# Mutating a minibinder against a YkgJ family protein

The target is a YkgJ family cysteine cluster protein from Lachnospiraceae.

Target sequence: MSEFTRNPVHLGGKEIAVDDTFKFSCSGCGNCCRWRNNKIAGNEIFLSEPDIIRISKLLNLPIVQVIEKYVKIDYDSDLNIYLCRLKIKSTGVCVFLRTGTCHIYEGRPRTCALYPLAREIQVYFDSRREHYAHYEDKYYICSDKEPQYKCGDAFQYTVGAWLAKNRVPIEDTDDREWFTKLISLSEKGKKLSADDPLHRNLFCELYLSNMNDKFDDRKGKRIDD

Starting binder: MKRKIESMDGVYLLTFDNESGDDYYMIVILDENNNILLILFADDPKKEYENEDGSITYEFEHEDDDGKYIYIVTVDKNGKITAKRIKLD

In silico complex, binder last:
């Protein structure tokens, strides 16, 4: 089993254990929200379906409307599937950064909530149990040469305390289950060209699963079937 | 043709970007409870044309258990979407 669902934001970071400590204080500089200046995050914030659901609940908007307004859907050639990312304004600033503050702070995507940490969720399938997955999480902290170099070091945290402060569970069941699904759908996507219409069905399974009970297959649309 | 034209609310256009090829679109129509009523795959419209005000209109045929319809989706220059449908005989 490969570690297919790695979080891409750990470039240049050093692995850190959950009970290890680091120093950090937010300086309010906004560099992580200005993705054009944040090479460590890969220039765009990747979104899981749980991330979008949290934004949807915070803004009181349907998931589809959040996607339409605030999300970019791009084909990922490494995973052979369409993935969601936060929109970036032409100025290089996150769509949600307004007047120097994040308008979705309490519902931030995990990537944003974990900063300056990055989390890699490693998914292993148990060959003895059908559909059972085992998870290992690894954490990384950004190096001194990253945009957070303007951040303060006034407070000391364990990795676990930082997660708790930002309301990110150490065992993040929602993201773990979603990444397990991503691996499965990515395998189906390998059998399709990027322009195959079946990618839209895979997208619905991956990002619209809370709404899929109403989605028809090739027999036409059924509501409450 | 004598047909009923129905305006539709809760219509959203999702754009799928493919750097190596053409973009394509998915039109999602929600009911009044924000459940998905219908998904239309907009990369194959029956008709596509630009209107005098610069908006673009797409026409789709879709058949379901209730009958056959034409969905007329207009996207203006600002990205605002309006839709209506016409039941075919």
């Amino acid at each position: 089993m490969s570690e297919f669902t790695r979080n891409p934001v750990h470039l240049g970071g050093k692995e850190i254990a959950v009970d290890d400590t680091f120093k950090f204080s937010c300086s309010g500089c906004g560099n992580c929200c200005r993705w054009r200046n944040n090479k460590i995050a890969g220039n765009e914030i990747f979104l899981s379906e749980p991330d979008i659901i949290r934004i949807s609940k915070l803004l009181n908007l349907p998931i589809v409307q959040v996607i339409e307004k605030y999300v970019k859907i791009d084909y990922d050639s490494d995973l052979n599937i369409y993935l969601c990312r936060l929109k970036i304004k032409s100025t290089g600033v996150c769509v949600f950064l307004r007047t120097g503050t994040c308008h979705i702070y309490e519902g931030r995507p995990r990537t944003c909530a974990l900063y300056p940490l990055a989390r890699e969720i490693q998914v292993y399938f148990d060959s003895r149990r059908e559909h059972y997955a085992h998870y290992e999480d690894k954490y990384y902290i950004c190096s001194d040469k990253e945009p957070q170099y303007k951040c303060g070091d006034a407070f000391q945290y364990t990795v676990g305390a930082w997660l708790a402060k930002n309301r990110v569970p150490i065992e993040d069941t929602d993201d773990r289950e979603w990444f397990t699904k991503l691996i499965s759908l990515s395998e189906k996507g390998k059998k399709l060209s990027a322009d195959d219409p079946l990618h839209r069905n895979l997208f619905c399974e991956l990002y619209l699963s809370n709404m899929n009970d109403k989605f028809d297959d090739r027999k036409g649309k059924r509501i409450d079937d | 043709m004598k047909r009923k034209i129905e305006s539709m609310d809760g219509v959203y256009l999702l754009t799928f970007d493919n750097e190596s090829g053409d973009d394509y679109y998915m039109i999602v129509i929600l009911d009044e409870n924000n459940n998905i009523l219908l998904i239309l795959f907009a990369d194959d419209p029956k008709k596509e044309y630009e209107n005098e005000d610069g908006s673009i209109t797409y026409e789709f045929e879709h058949e379901d258990d209730d009958g056959k319809y034409i969905y007329i989706v207009t996207v203006d220059k600002n990205g605002k979407i309006t839709a209506k449908r016409i039941k075919l005989d």

Every structure and effect described here comes from computational prediction, not measurement.

## L14K and L30Q

The L14K/L30Q mutant is predicted to be a severely compromised binder compared with the starting design, our first incumbent. The binder's Leu14 rests against target Val64, Ile67 and Glu68, and its Leu30 against target Pro62. Polar replacements probably suit this largely greasy surface poorly, but the mutant cannot be placed reliably, so its contacts are unknown.

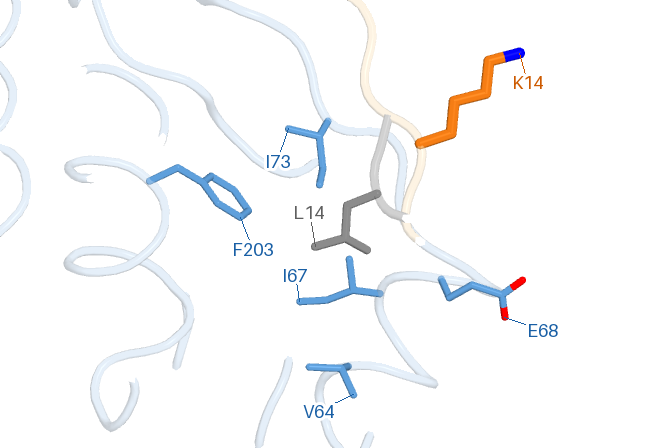
L14K near target Val64, Ile67 and Glu68, with the old side chain gray, the new one orange and target residues blue. In every panel, a dashed line is a polar contact in that particular model; some don't hold up in repeat predictions, and the text doesn't count them.

## N18D and F41W

If N18D and F41W go ahead, the incumbent is expected to be matched as a binder. Binder residue 18 only grazes the target either way, and tryptophan leans on target Arg200 as Phe41 does, while binder Tyr24 loses its contact with that arginine. Neither mutation is kept.

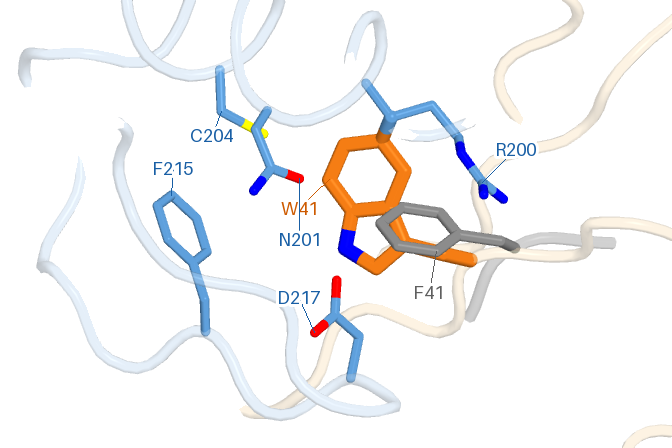
F41W beside target Arg200, Asn201 and Cys204.

## Y25F and I39F

Bottom line on Y25F with I39F: poorer predicted binding. Binder residue 25 gains a backbone hydrogen bond to target Arg200, and residue 39 still meets target Phe215. These contacts do not explain the decline, and the incumbent stays.

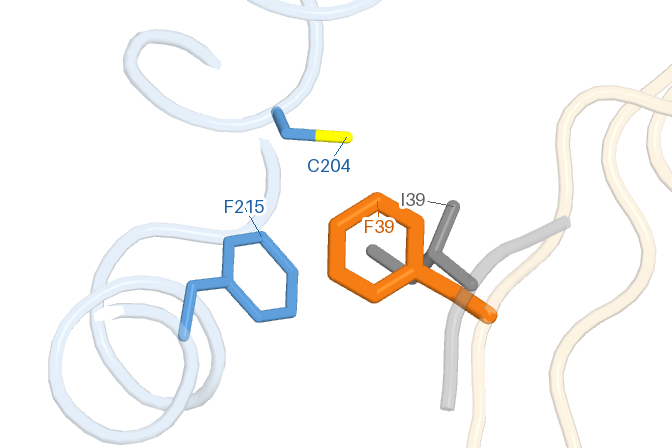
I39F alongside target Cys204 and Phe215.

## N18R and Y25H

With N18R and Y25H in place, modelled binding stays about level. The binder's new Arg18 reaches target Asp195 to form a salt bridge, while residue 25 still only brushes target Arg200. Binder Asp17 loses its backbone hydrogen bond to target Tyr75, which may offset the gain. The pair is set aside.

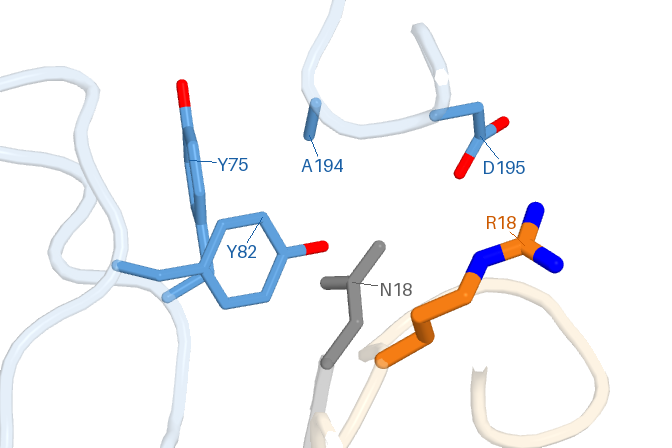
N18R among target Tyr75, Tyr82, Ala194 and Asp195.

## L13H and F41Y

With L13H and F41Y, the computed complex seems about as tightly bound, so the incumbent stands. Binder residue 13 hydrogen-bonds to target Glu68 through its backbone, which histidine preserves. Tyrosine at 41, like phenylalanine, offers target Arg200 an aromatic ring to lie against.

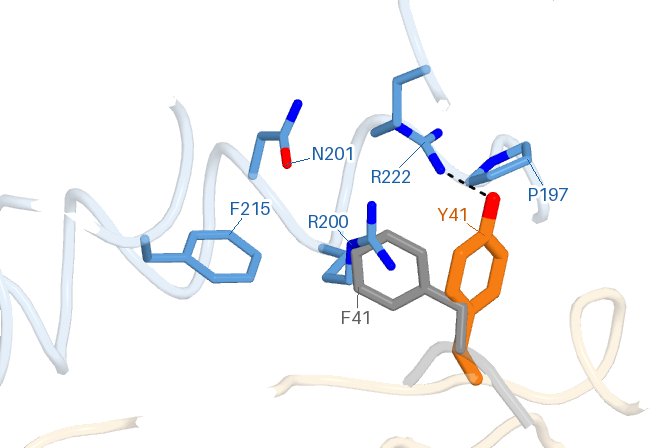
F41Y near target Arg200, Asn201 and Phe215.

## D17K and I39M

When D17K and I39M are introduced, the predicted complex is tighter. Binder Asp17 pairs its backbone with target Ile73 and Tyr75, but holds a negative charge close to target Asp74. Lysine keeps the pairing and removes that likely repulsion.

This is a plausible cause, though methionine also takes over the contact with target Phe215, and the binder shifts, bringing its Glu19 against target Tyr75. Both mutations enter the incumbent.

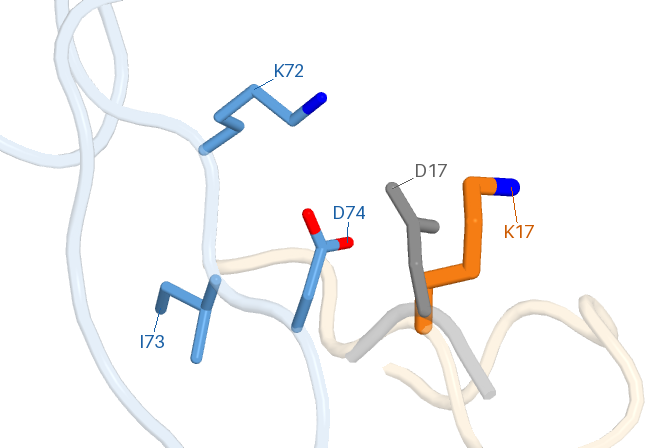
D17K beside target Lys72, Ile73 and Asp74.

## L14H

The L14H mutant behaves in the prediction as a badly compromised binder. Leucine's contacts with target Ile67 and Glu68 give way to one with Ile73. The binder moves, losing hydrogen bonds from its Tyr12 and Leu13 to target Gln65 and Glu68, respectively. This lone mutation suggests that a polar ring fits poorly against the target helix, and leucine stays.

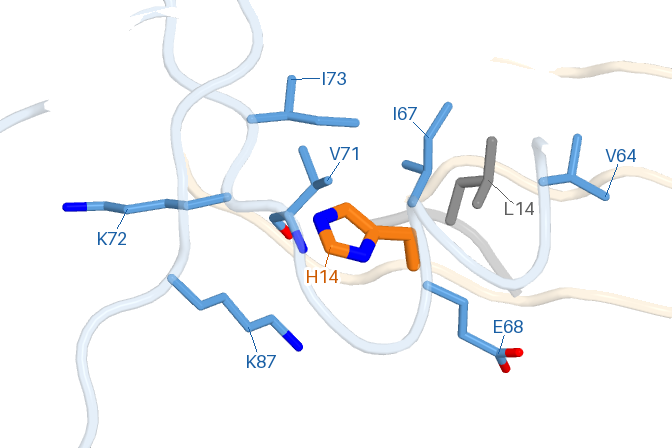
L14H among target Val64, Ile67, Glu68 and Ile73.

## A42F

If A42F goes ahead, the incumbent is predicted to be outperformed. Neither alanine nor phenylalanine here touches the target consistently, so the benefit may be indirect. As the binder resettles, its Glu19 gains a hydrogen bond to target Ser77 and contact with Ala194. Other contacts lapse, including binder Tyr12's hydrogen bond to target Gln65. A42F is carried forward.

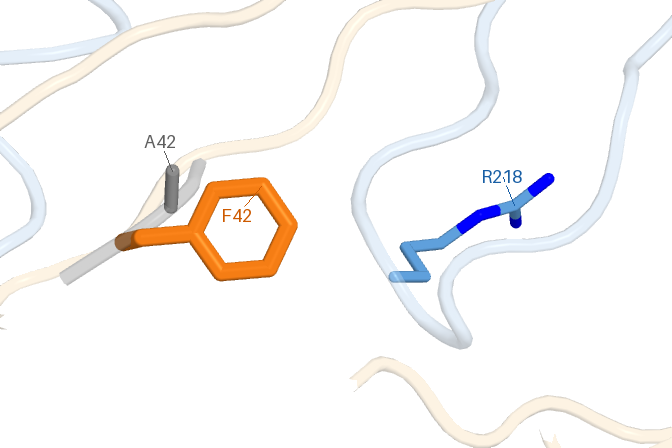
A42F with target Arg218.

## E19A and H62K

The bottom line on E19A with H62K is poorer computed binding. Alanine still touches target Tyr75 but loses glutamate's hold on Ser77 and Ala194. Binder residue 62, previously without a lasting contact, now puts a positive charge near target Arg200. Either change could hurt, and both are dropped.

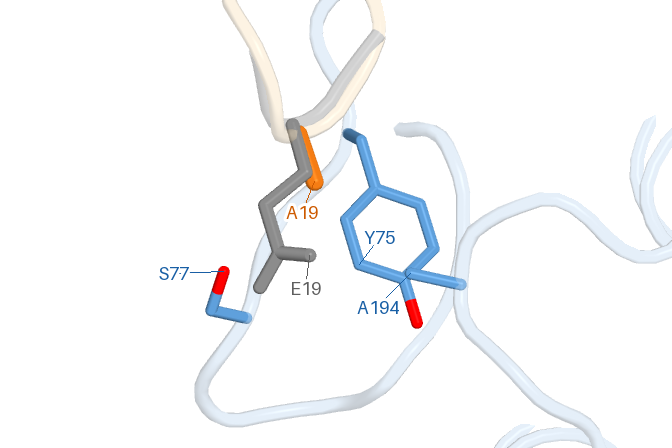
E19A near target Tyr75, Ser77 and Ala194.

## Y12F and D65E

With Y12F and D65E in place, predicted binding rises. Phenylalanine covers target Val64, Gln65 and Glu68 just as tyrosine does, and the incumbent already lacks the hydrogen bond to Gln65, so the hydroxyl may be dispensable. Binder loop residue 65 has no stable target contact in either form. The credit cannot be divided, and both mutations are kept.

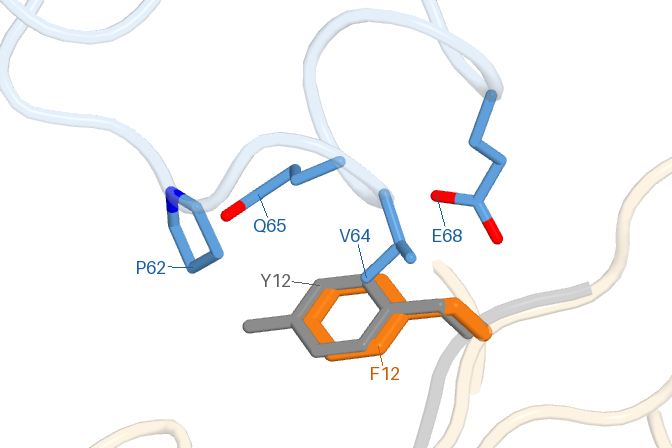
Y12F against target Val64, Gln65 and Glu68.

## T15I and H62K

With T15I and H62K, the modelled complex seems more loosely bound. Binder residue 15 only skims target Ile73 before and after, and residue 62 has no steady partner. The binder shifts, separating its Asn35 from target Lys214 and its Phe41 from target Cys204. H62K is a suspect in two rejected mutants now, though neither isolates it.

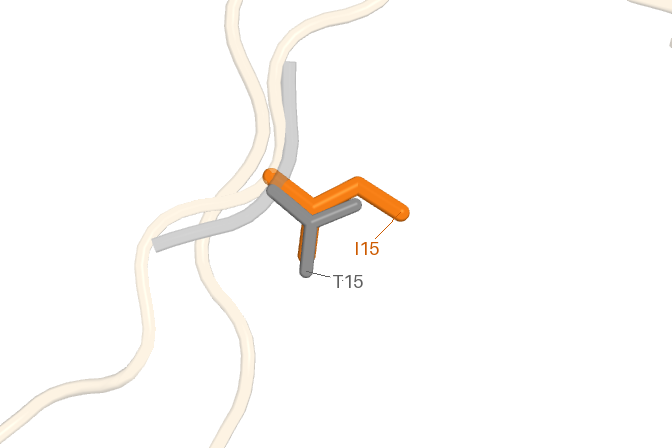
T15I, with no target residue near enough to show.

## Y24K and I81N

When Y24K and I81N are introduced, the complex is predicted to tighten. Lysine retains tyrosine's contact with target Arg200, despite their like charges. Asparagine turns isoleucine's packing against target Glu68 into a hydrogen bond, plausibly a better match for an acid. Binder Leu14 also trades target Glu68 for Ile73, and binder Tyr25 gains a backbone hydrogen bond to target Arg200. The pair joins the incumbent.

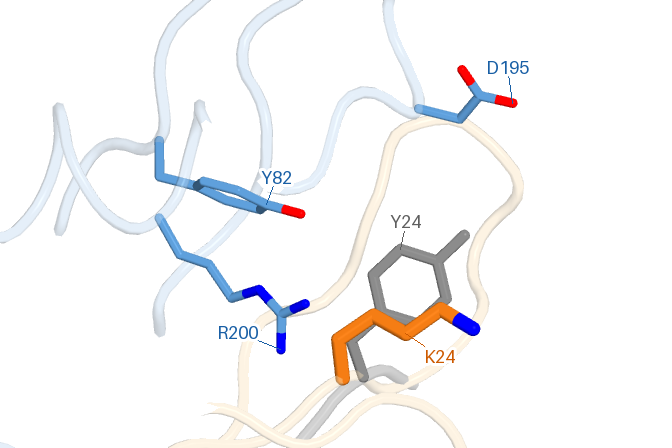
Y24K near target Tyr82, Asp195 and Arg200.

## M8H and Y71K

The M8H/Y71K mutant is computed to be a much weaker binder. Histidine loses methionine's contact with target Ile223, while binder residue 71 makes no regular target contact either way. The binder shifts, and its Phe16 leaves target Arg200. Lost hydrophobic packing or disturbed binder strands could be responsible, and neither mutation survives.

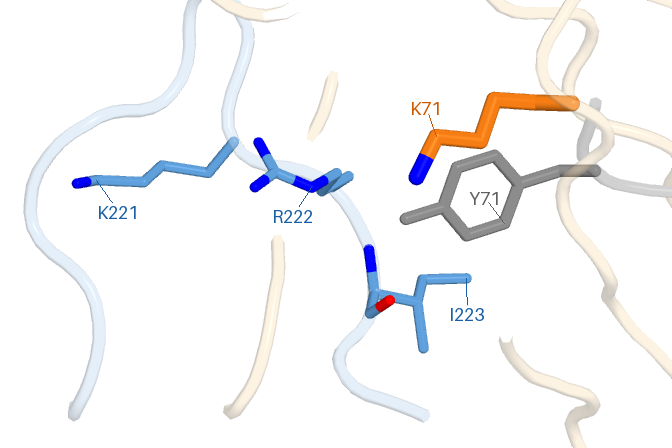
Y71K with target Lys221, Arg222 and Ile223.

## K24D and F41S

If K24D and F41S go ahead, predicted binding roughly matches the incumbent's. Aspartate adds a salt bridge to target Arg200 and serine a hydrogen bond, but the binder gives up Phe41's packing across target Arg200, Asn201 and Cys204. Polar gains may simply balance the lost ring. The incumbent remains.

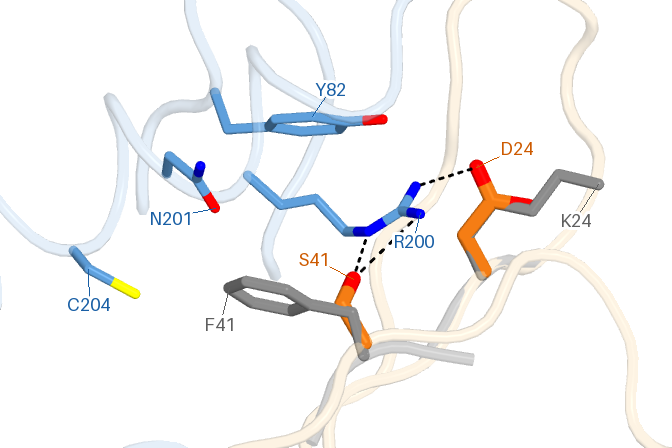
F41S and K24D around target Tyr82, Arg200, Asn201 and Cys204.

## L13F and L14Y

Bottom line on L13F with L14Y: far poorer predicted binding. Binder residue 13 keeps its backbone bond to target Glu68, and tyrosine adds a hydrogen bond to target Val64's backbone. Yet the binder moves: its Phe16 leaves target Arg200 and Phe203, and its Lys17 unpairs from target Ile73. Tyrosine may be too bulky for leucine's place. Both mutations are discarded.

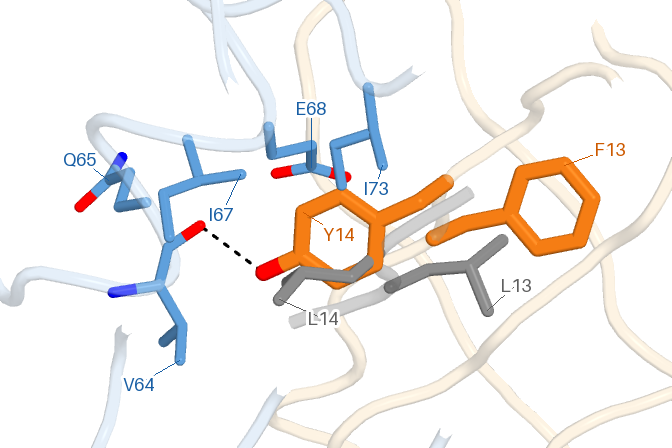
L14Y and L13F beside target Val64, Ile67, Glu68 and Ile73.

## K24E and Y25T

With K24E and Y25T in place, modelled binding falls sharply. Glutamate forms a salt bridge with target Arg200, but binder residue 25 loses its backbone bond to that arginine, and the shifted binder's Phe16 loses contact with it too. An acid at 24 is tolerated in K24D/F41S, which casts suspicion on threonine without proving the case. The incumbent holds.

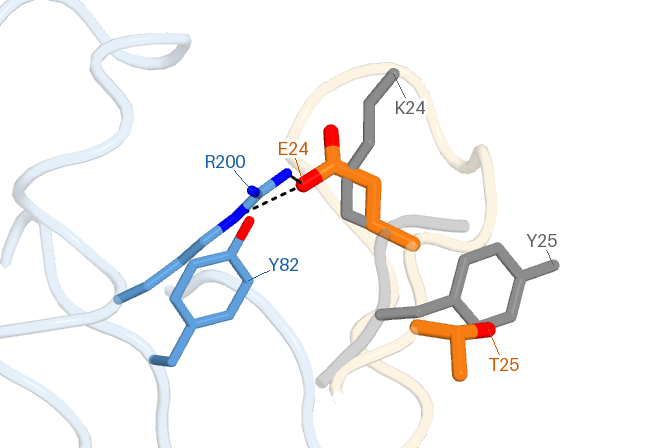
K24E and Y25T near target Tyr82 and Arg200.

## The final design

The best design carries Y12F, D17K, Y24K, I39M, A42F, D65E and I81N, and is predicted to bind far better than the start, with a confidently modelled interface.

Final binder: MKRKIESMDGVFLLTFKNESGDDKYMIVILDENNNILLMLFFDDPKKEYENEDGSITYEFEHEDEDGKYIYIVTVDKNGKNTAKRIKLD

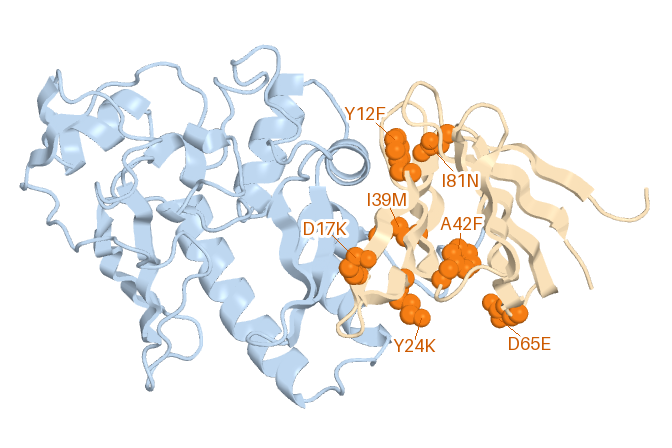
The final complex, with the target pale blue, the binder pale orange and mutated side chains as orange spheres.

## What this target wants

The predictions favor a binder strand that combines hydrophobic packing with backbone hydrogen bonds. Binder Phe12 covers target Val64, Gln65 and Glu68; binder Leu14 fits against target Val64, Ile67 and Ile73; and binder Phe16 meets target Ile73, Tyr82, Arg200 and Phe203. Keep leucine at 14: histidine alone is very costly, as are mutants containing lysine or tyrosine there. At 17, preserve the backbone pairing, preferably without an acid beside target Asp74.

Around target Arg200, the favored binder has a salt bridge from Asp43, backbone hydrogen bonds from Tyr25 and Phe42, and a ring at 41, although that position tolerates several substitutions. Phenylalanine at 42 is the only gain shown in isolation. Elsewhere, the predictions favor hydrogen-bonding side chains at binder positions 19 and 81, facing target Ser77 and Glu68, and methionines at 8 and 39, against target Ile223 and Phe215, though this evidence comes from paired mutations.

Be wary of lysine at binder position 62 and threonine at 25. Avoid trading existing packing or backbone bonds for a new salt bridge, since none of the mutants making that exchange improves predicted binding.